The site on this target, an HTH arsR-type domain-containing protein from Aeropyrum, mixes aliphatic side chains with charges of both signs across helices and loops. A binder must cover the nonpolar surface without burying polar groups that lack a partner. Every structure and binding outcome below came from computation, not experiment.

Target sequence: MVKLEDIISSRGKLKILKVLFRRGQANITLIVRETGLHHRLVSKHIEELKTANIVGERRYGRLRIIYINYGEPKARILRDIVKTLDIS

Starting nanobody (VHH): QVQLQESGGGLVQPGGSLRLSCAASGSDSIAIARGWYRQAPGKQREPVAISNADGLLLYAEPVKGRFTISRDNAQNKVYLQMNSLKPEDTAVYYCWLIGRKSNYISWGQGTQVTVSS

Computed backbone of the complex, before any changes:
């Protein structure tokens, strides 16, 4: 189980979340481009964030849309603490 | 339950320094993350700095190089050393933490920092 502690310890996960908090949702290609992270690492982080119920995924054929699950309290906490921080 | 108590605010001239302190106590006071927010008059509350349990330190861009967050785990305190203060740093500064058992942020009452010439 991926805990909130594990998420806020990961620059990669925080970079992904910052893209999603700014855009509301994004496909995998956009996330890779905007974070500069390798595709495999983005995919791994997204699966972990899905397991923690922080993000969800909609599929339309080959298109994977990742979105923030704002119904999850941990997602709202993450939004509040990272929205304007420099994560580079 | 977590109780947070800030101290160290005050009035200082531009270029001066202050050190804010925040003591945590209570049943869920061992934090997975803790940090500082500030709210200037007429503005939204904004993050200033965060420290997590693994030693990650993040700062808001306007304060990088001037502010340093640190902690004393033995006394369960977090500090914000504020150097080279500017009038735009004038705000109420709140400490906060997220406990290991908690799904919400615990907030302090805030301490006023005023930087004026």
């Amino acid at each position: 189980m991926v805990k909130l502690e594990d998420i806020i310890s990961s620059r990669g996960k925080l970079k992904i979340l910052k893209v999603l908090f700014r855009r509301g949702q994004a496909n995998i290609t956009l996330i890779v481009r905007e974070t500069g992270l390798h595709h495999r690492l983005v995919s791994k982080h997204i699966e972990e964030l899905k397991t923690a119920n922080i993000v969800g995924e909609r599929r339309y054929g080959r298109l994977r849309i990742i979105y923030i699950n704002y119904g999850e309290p941990k997602a709202r906490i993450l939004r509040d603490i990272v929205k304007t921080l420099d994560i580079s | 339950q977590v109780q947070l108590q800030e101290s160290g605010g005050g009035l200082v001239q531009p270029g001066g320094s202050l050190r804010l302190s925040c003591a945590a106590s209570g049943s869920d006071s061992i934090a997975i993350a803790r940090g500082w927010y500030r709210q200037a008059p007429g503005k939204q509350r904004e993050p200033v700095a965060i420290s997590n349990a693994d030693g990650l330190l993040l700062y808001a861009e306007p304060v990088k190089g001037r502010f340093t967050i640190s902690r004393d785990n033995a006394q369960n305190k977090v500090y914000l050393q504020m150097n080279s203060l500017k009038p735009e740093d004038t705000a109420v500064y709140y400490c906060w933490l997220i406990g290991r058992k908690s799904n919400y942020i615990s907030w302090g009452q805030g301490t006023q920092v005023t930087v004026s010439s």

Numbering is sequential along each chain rather than by an antibody scheme. The starting nanobody, the first running best, had no reliably modelled binding position.

## Candidate 1

Leu56Glu, in the binder's CDR2, gave a predicted loss. It traded a nonpolar side chain for an acid, but neither version docked convincingly, so no contact explained the result.

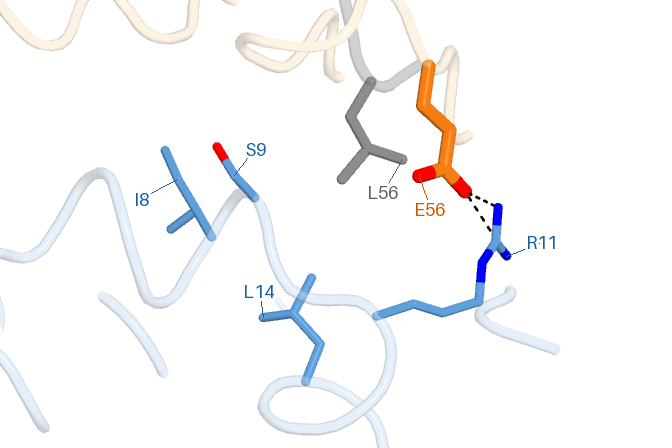
Leu56Glu with target Ile8, Ser9, Arg11 and Leu14; close-ups show the old side chain gray, the new one orange and target residues blue. These views use one predicted model apiece and draw its polar contacts as dashes; the text counts only contacts that most of the models share.

## Candidate 2

Arg100Tyr, in CDR3, scored below the running best. An aromatic ring displaced a positive charge, and the complex remained too uncertain to interpret.

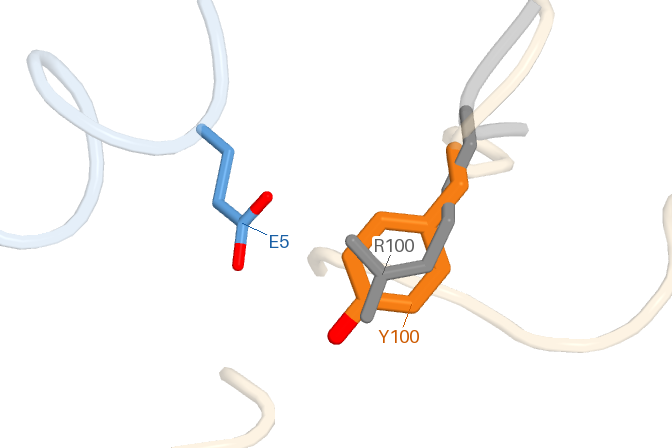
Arg100Tyr with target Glu5.

## Candidate 3

Tyr104Phe, also in CDR3, left computed binding about level. Removing the hydroxyl did not settle the pose, and the replacement was not kept.

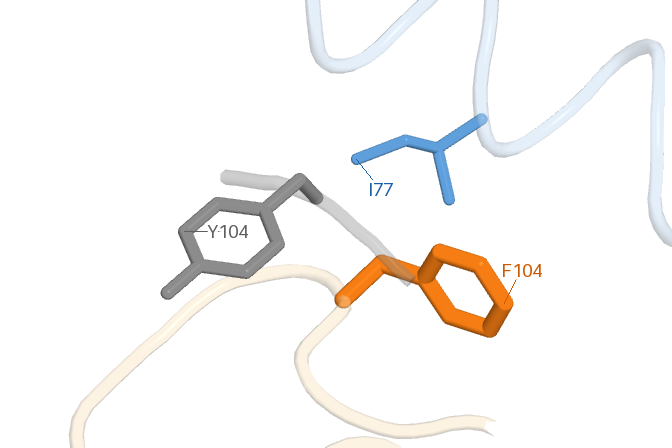
Tyr104Phe with target Ile77.

## Candidate 4

Arg100Ala was predicted to diminish binding. Both replacements of this arginine had removed its charge and fared worse, hinting that the charge was useful, although no dependable contacts confirmed this.

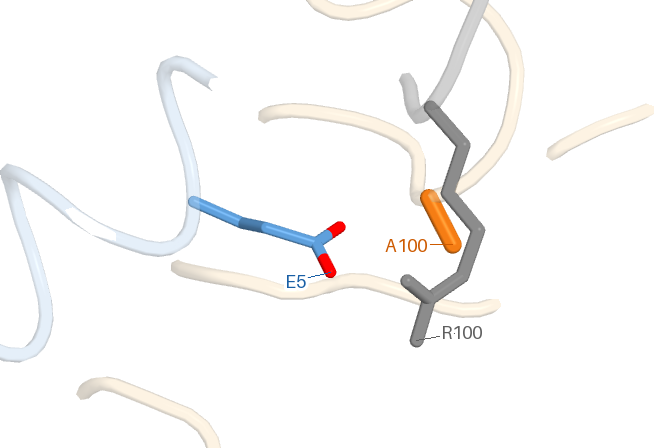
Arg100Ala with target Glu5.

## Candidate 5

With Asn103Pro in CDR3, computed binding went down. Proline restricts the backbone and removes its NH donor, but the unresolved pose left the cause open.

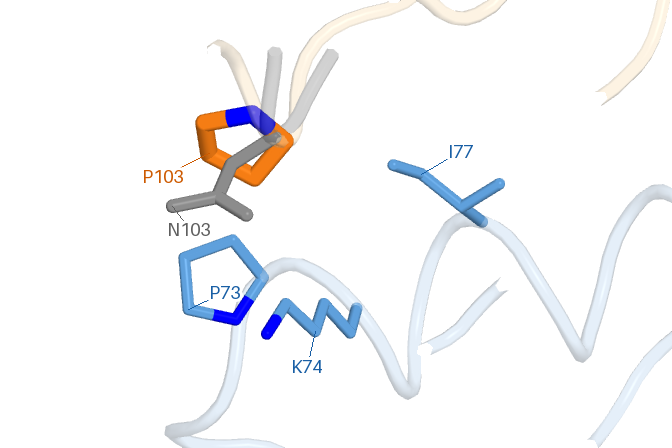
Asn103Pro with target Pro73, Lys74 and Ile77.

## Candidate 6

Leu58Arg in CDR2 and Ile98Gly in CDR3 together produced a predicted loss. Two aliphatic side chains were removed at once, and with docking still uncertain, neither could be singled out.

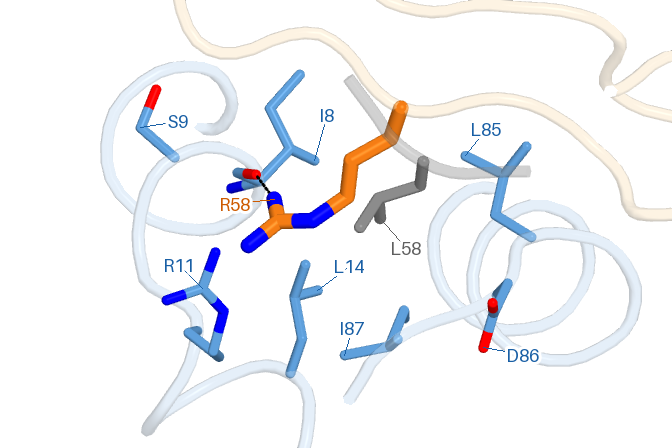
Leu58Arg with target residues including Leu85, Asp86 and Ile87.

## Candidate 7

Asp54Asn and Leu56Met, both in CDR2, gave a predicted gain and became the running best. A credible pose now emerged. Binder Asn54 lay against target Ser9 and hydrogen-bonded to its backbone, while Met56 rested on target Ser9 and Arg11.

An amide can donate a hydrogen bond where a carboxylate cannot, and flexible methionine can fit along the aliphatic part of arginine. Either could have helped, and their contributions were not separated.

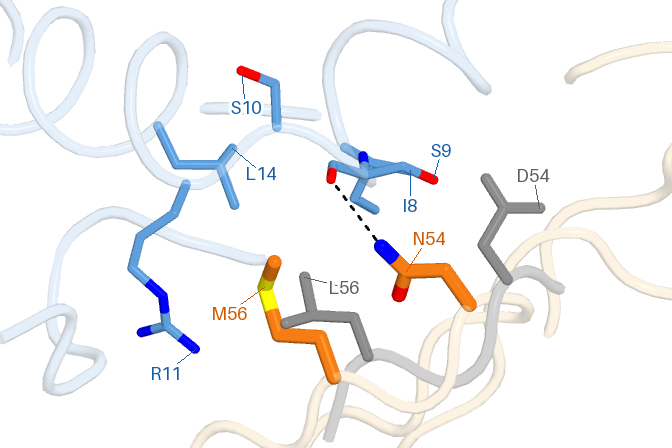
Asp54Asn and Leu56Met with target Ile8, Ser9, Ser10, Arg11 and Leu14.

## Candidate 8

Tyr59Glu, in CDR2, scored below the new running best. The backbone of Tyr59 had hydrogen-bonded to that of target Asp86, and the pose now became uncertain. Glutamate retains the same backbone groups, so the cause may have been loss of the ring's support for the loop, or added charge near an acid.

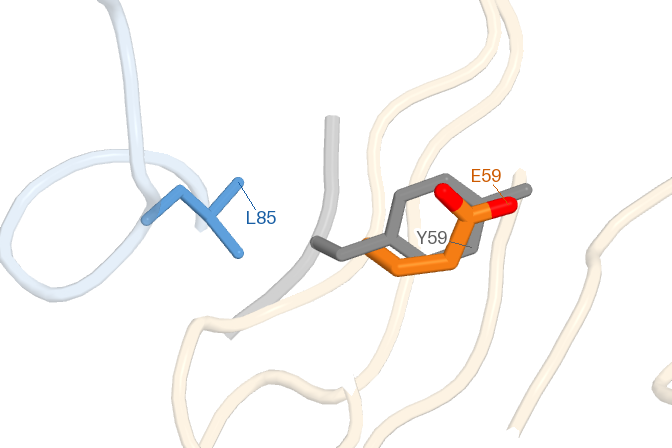
Tyr59Glu, laid onto the earlier design's pose, with target Leu85.

## Candidate 9

Ile50Glu, in CDR2, caused a large predicted loss. Ile50 had been nestled against target Ile81 and Leu85, and the variant no longer docked reliably. A carboxylate on this nonpolar patch would probably shed water without finding a compensating partner.

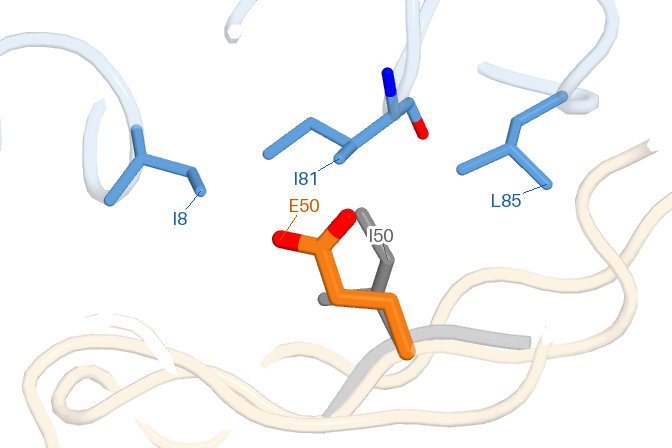
Ile50Glu, laid onto the earlier design's pose, with target Ile8, Ile81 and Leu85.

## Candidate 10

Ala33Met in CDR1, combined with Tyr59Trp, was predicted to diminish binding. Ala33 had only grazed target Ile8, while Tyr59 had made the backbone bond to target Asp86. Both side chains grew and the pose lost definition, possibly through crowding at either position.

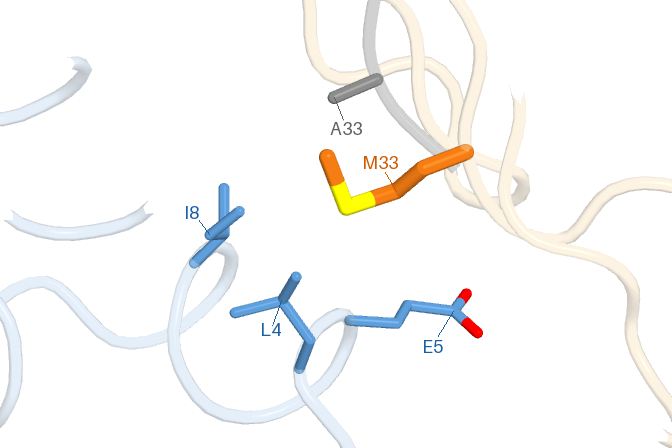
Ala33Met with target Leu4, Glu5 and Ile8.

## Candidate 11

Computed binding went down with Met56Trp. Methionine's fit against target Ser9 and Arg11 gave way to an uncertain complex. The broad, rigid indole may have suited this spot less well than a slender, flexible chain.

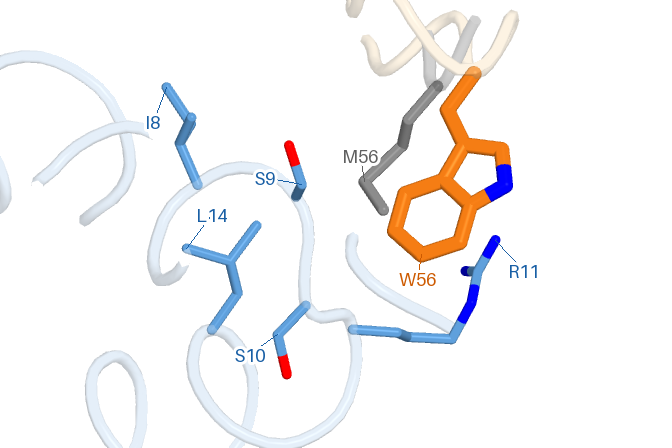
Met56Trp with target Ile8, Ser9, Ser10, Arg11 and Leu14.

## Candidate 12

The pair Asn54Asp and Arg100Ala scored below the running best, with no dependable pose. It removed both the amide bonded to the backbone of target Ser9 and the salt bridge from Arg100 to target Glu5. That bridge suggested why Arg100 replacements had fared poorly earlier, but this loss could not be assigned to one position.

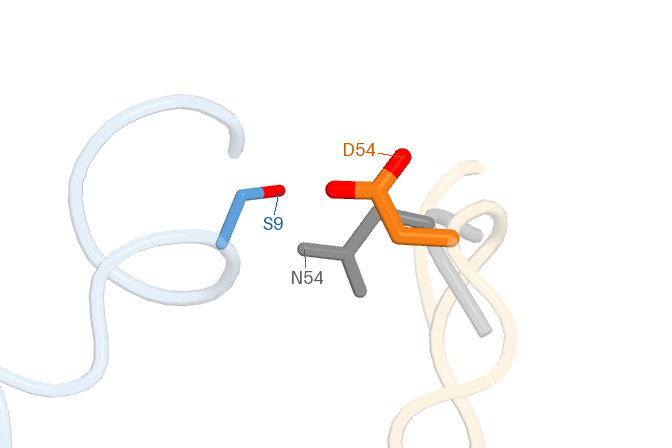
Asn54Asp with target Ser9.

## Candidate 13

Leu58Arg, this time alone, sent computed binding sharply down. Leu58 had lain against target Leu85, and the variant lacked a settled pose. A long, charged side chain was probably a poor substitute in this leucine-to-leucine contact.

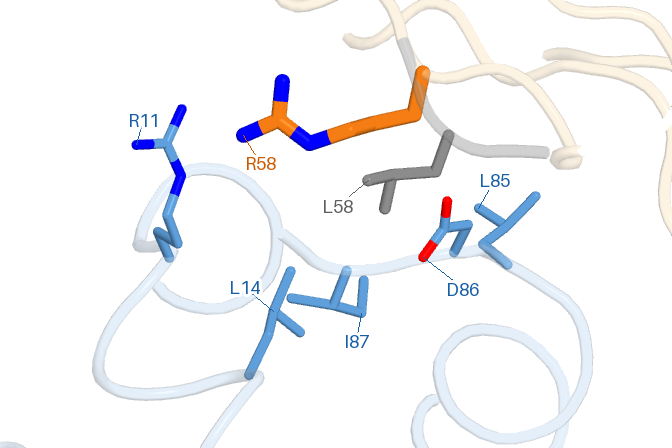
Leu58Arg with target Arg11, Leu14, Leu85, Asp86 and Ile87.

## Candidate 14

Asn52Glu in CDR2, together with Arg100Asp, gave a large predicted loss. Asn52 had touched target Ile8 and hydrogen-bonded to its backbone, and Arg100 had paired with target Glu5. The variant could not be placed with confidence. An acid beside Ile8 and a second acid facing Glu5 were both plausible causes.

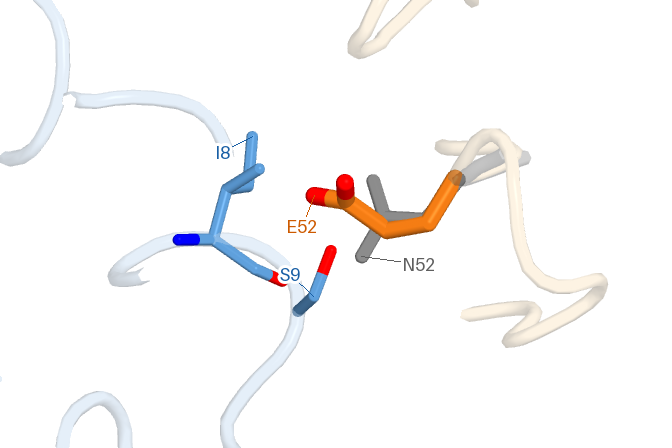
Asn52Glu, laid onto the earlier design's pose, with target Ile8 and Ser9.

## Candidate 15

Tyr104Glu was predicted to boost binding and was carried forward. Neither side chain made a lasting contact with the target. Elsewhere, binder framework residue Pro47 gained contact with target Ile81, and binder Asn103 with target Leu4. The effect therefore appeared indirect, perhaps a shift in CDR3 that the conservative Tyr104Phe had not produced.

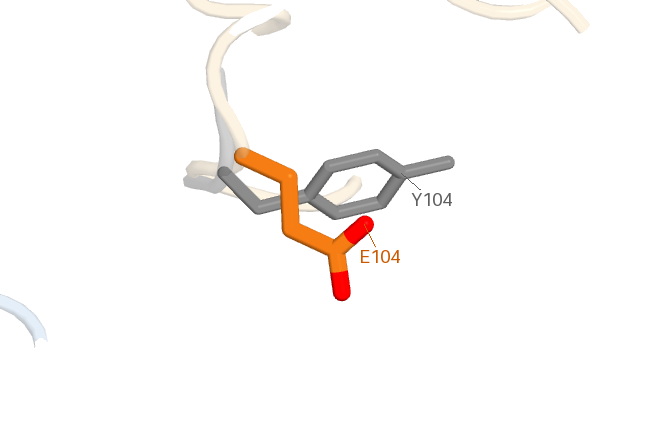
Tyr104Glu, with no target residue near enough to be drawn.

## Candidate 16

Asn52Ile scored above the running best and replaced it. Asparagine's hydrogen bond to the backbone of target Ile8 was exchanged for isoleucine packing against target Ile8 and Ser9. Binder Pro47 lost its contact with target Ile81, and binder Ile98 its contact with target Leu4. The net predicted gain suggested that nonpolar fit at position 52 outweighed the hydrogen bond, consistent with the poor showing of the pair containing Glu52.

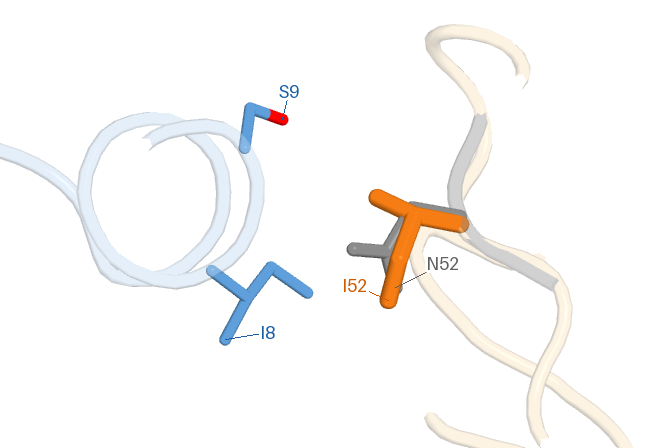
Asn52Ile with target Ile8 and Ser9.

## Candidate 17

Asn103Ile resulted in a predicted loss. Asn103 had rested on target Leu4, whereas isoleucine only brushed target Pro73 and Ile77. Like proline, branched isoleucine limits backbone conformations, so this loop position may have needed asparagine's flexibility more than added hydrophobicity.

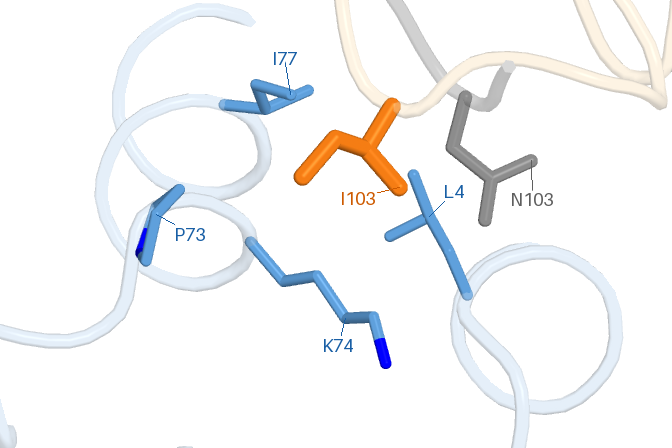
Asn103Ile with target Leu4, Pro73, Lys74 and Ile77.

## The resulting design

Candidate 16 was the best overall, carrying Asn52Ile, Asp54Asn, Leu56Met and Tyr104Glu. It scored far above the starting nanobody, and its interface was predicted with confidence.

Final sequence: QVQLQESGGGLVQPGGSLRLSCAASGSDSIAIARGWYRQAPGKQREPVAISIANGMLLYAEPVKGRFTISRDNAQNKVYLQMNSLKPEDTAVYYCWLIGRKSNEISWGQGTQVTVSS

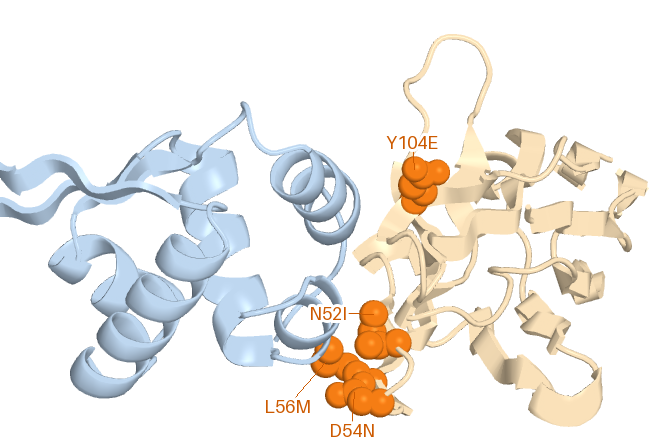
The whole final complex, with the target pale blue, the binder pale orange and side chains that differ from the start as orange spheres.

## What the target favored

The predictions favored nonpolar side chains over the target's aliphatic surface. Binder Pro47, Ile50 and Leu58 converged on target Leu85, with Leu58 also reaching Ile87. Binder Trp96 covered target Ile81, Ile105 met target Ile77, and Ile32 spanned target Leu4, Glu5 and Ile8, although these three binder positions were never varied. Around target Ile8, Ser9 and Arg11, the preferred combination was aliphatic Ile52, a neutral amide at 54 and flexible methionine at 56.

Polar contacts completed the modelled interface. Binder Arg100 paired with target Glu5, while target Asp86 took a backbone hydrogen bond from Tyr59 and a salt bridge from framework Lys64. Binder Glu61 also lay near Asp86, a possible repulsion that went untested. In CDR3, the predictions preferred asparagine at 103, against target Leu4, and glutamate at 104, which had no steady target contact.

The changes to avoid, by these predictions, were above all charges at binder positions 50 and 58. Glutamate or tryptophan at 56, glutamate at 59, proline or isoleucine at 103, and removal of the positive charge at 100 were also disfavored.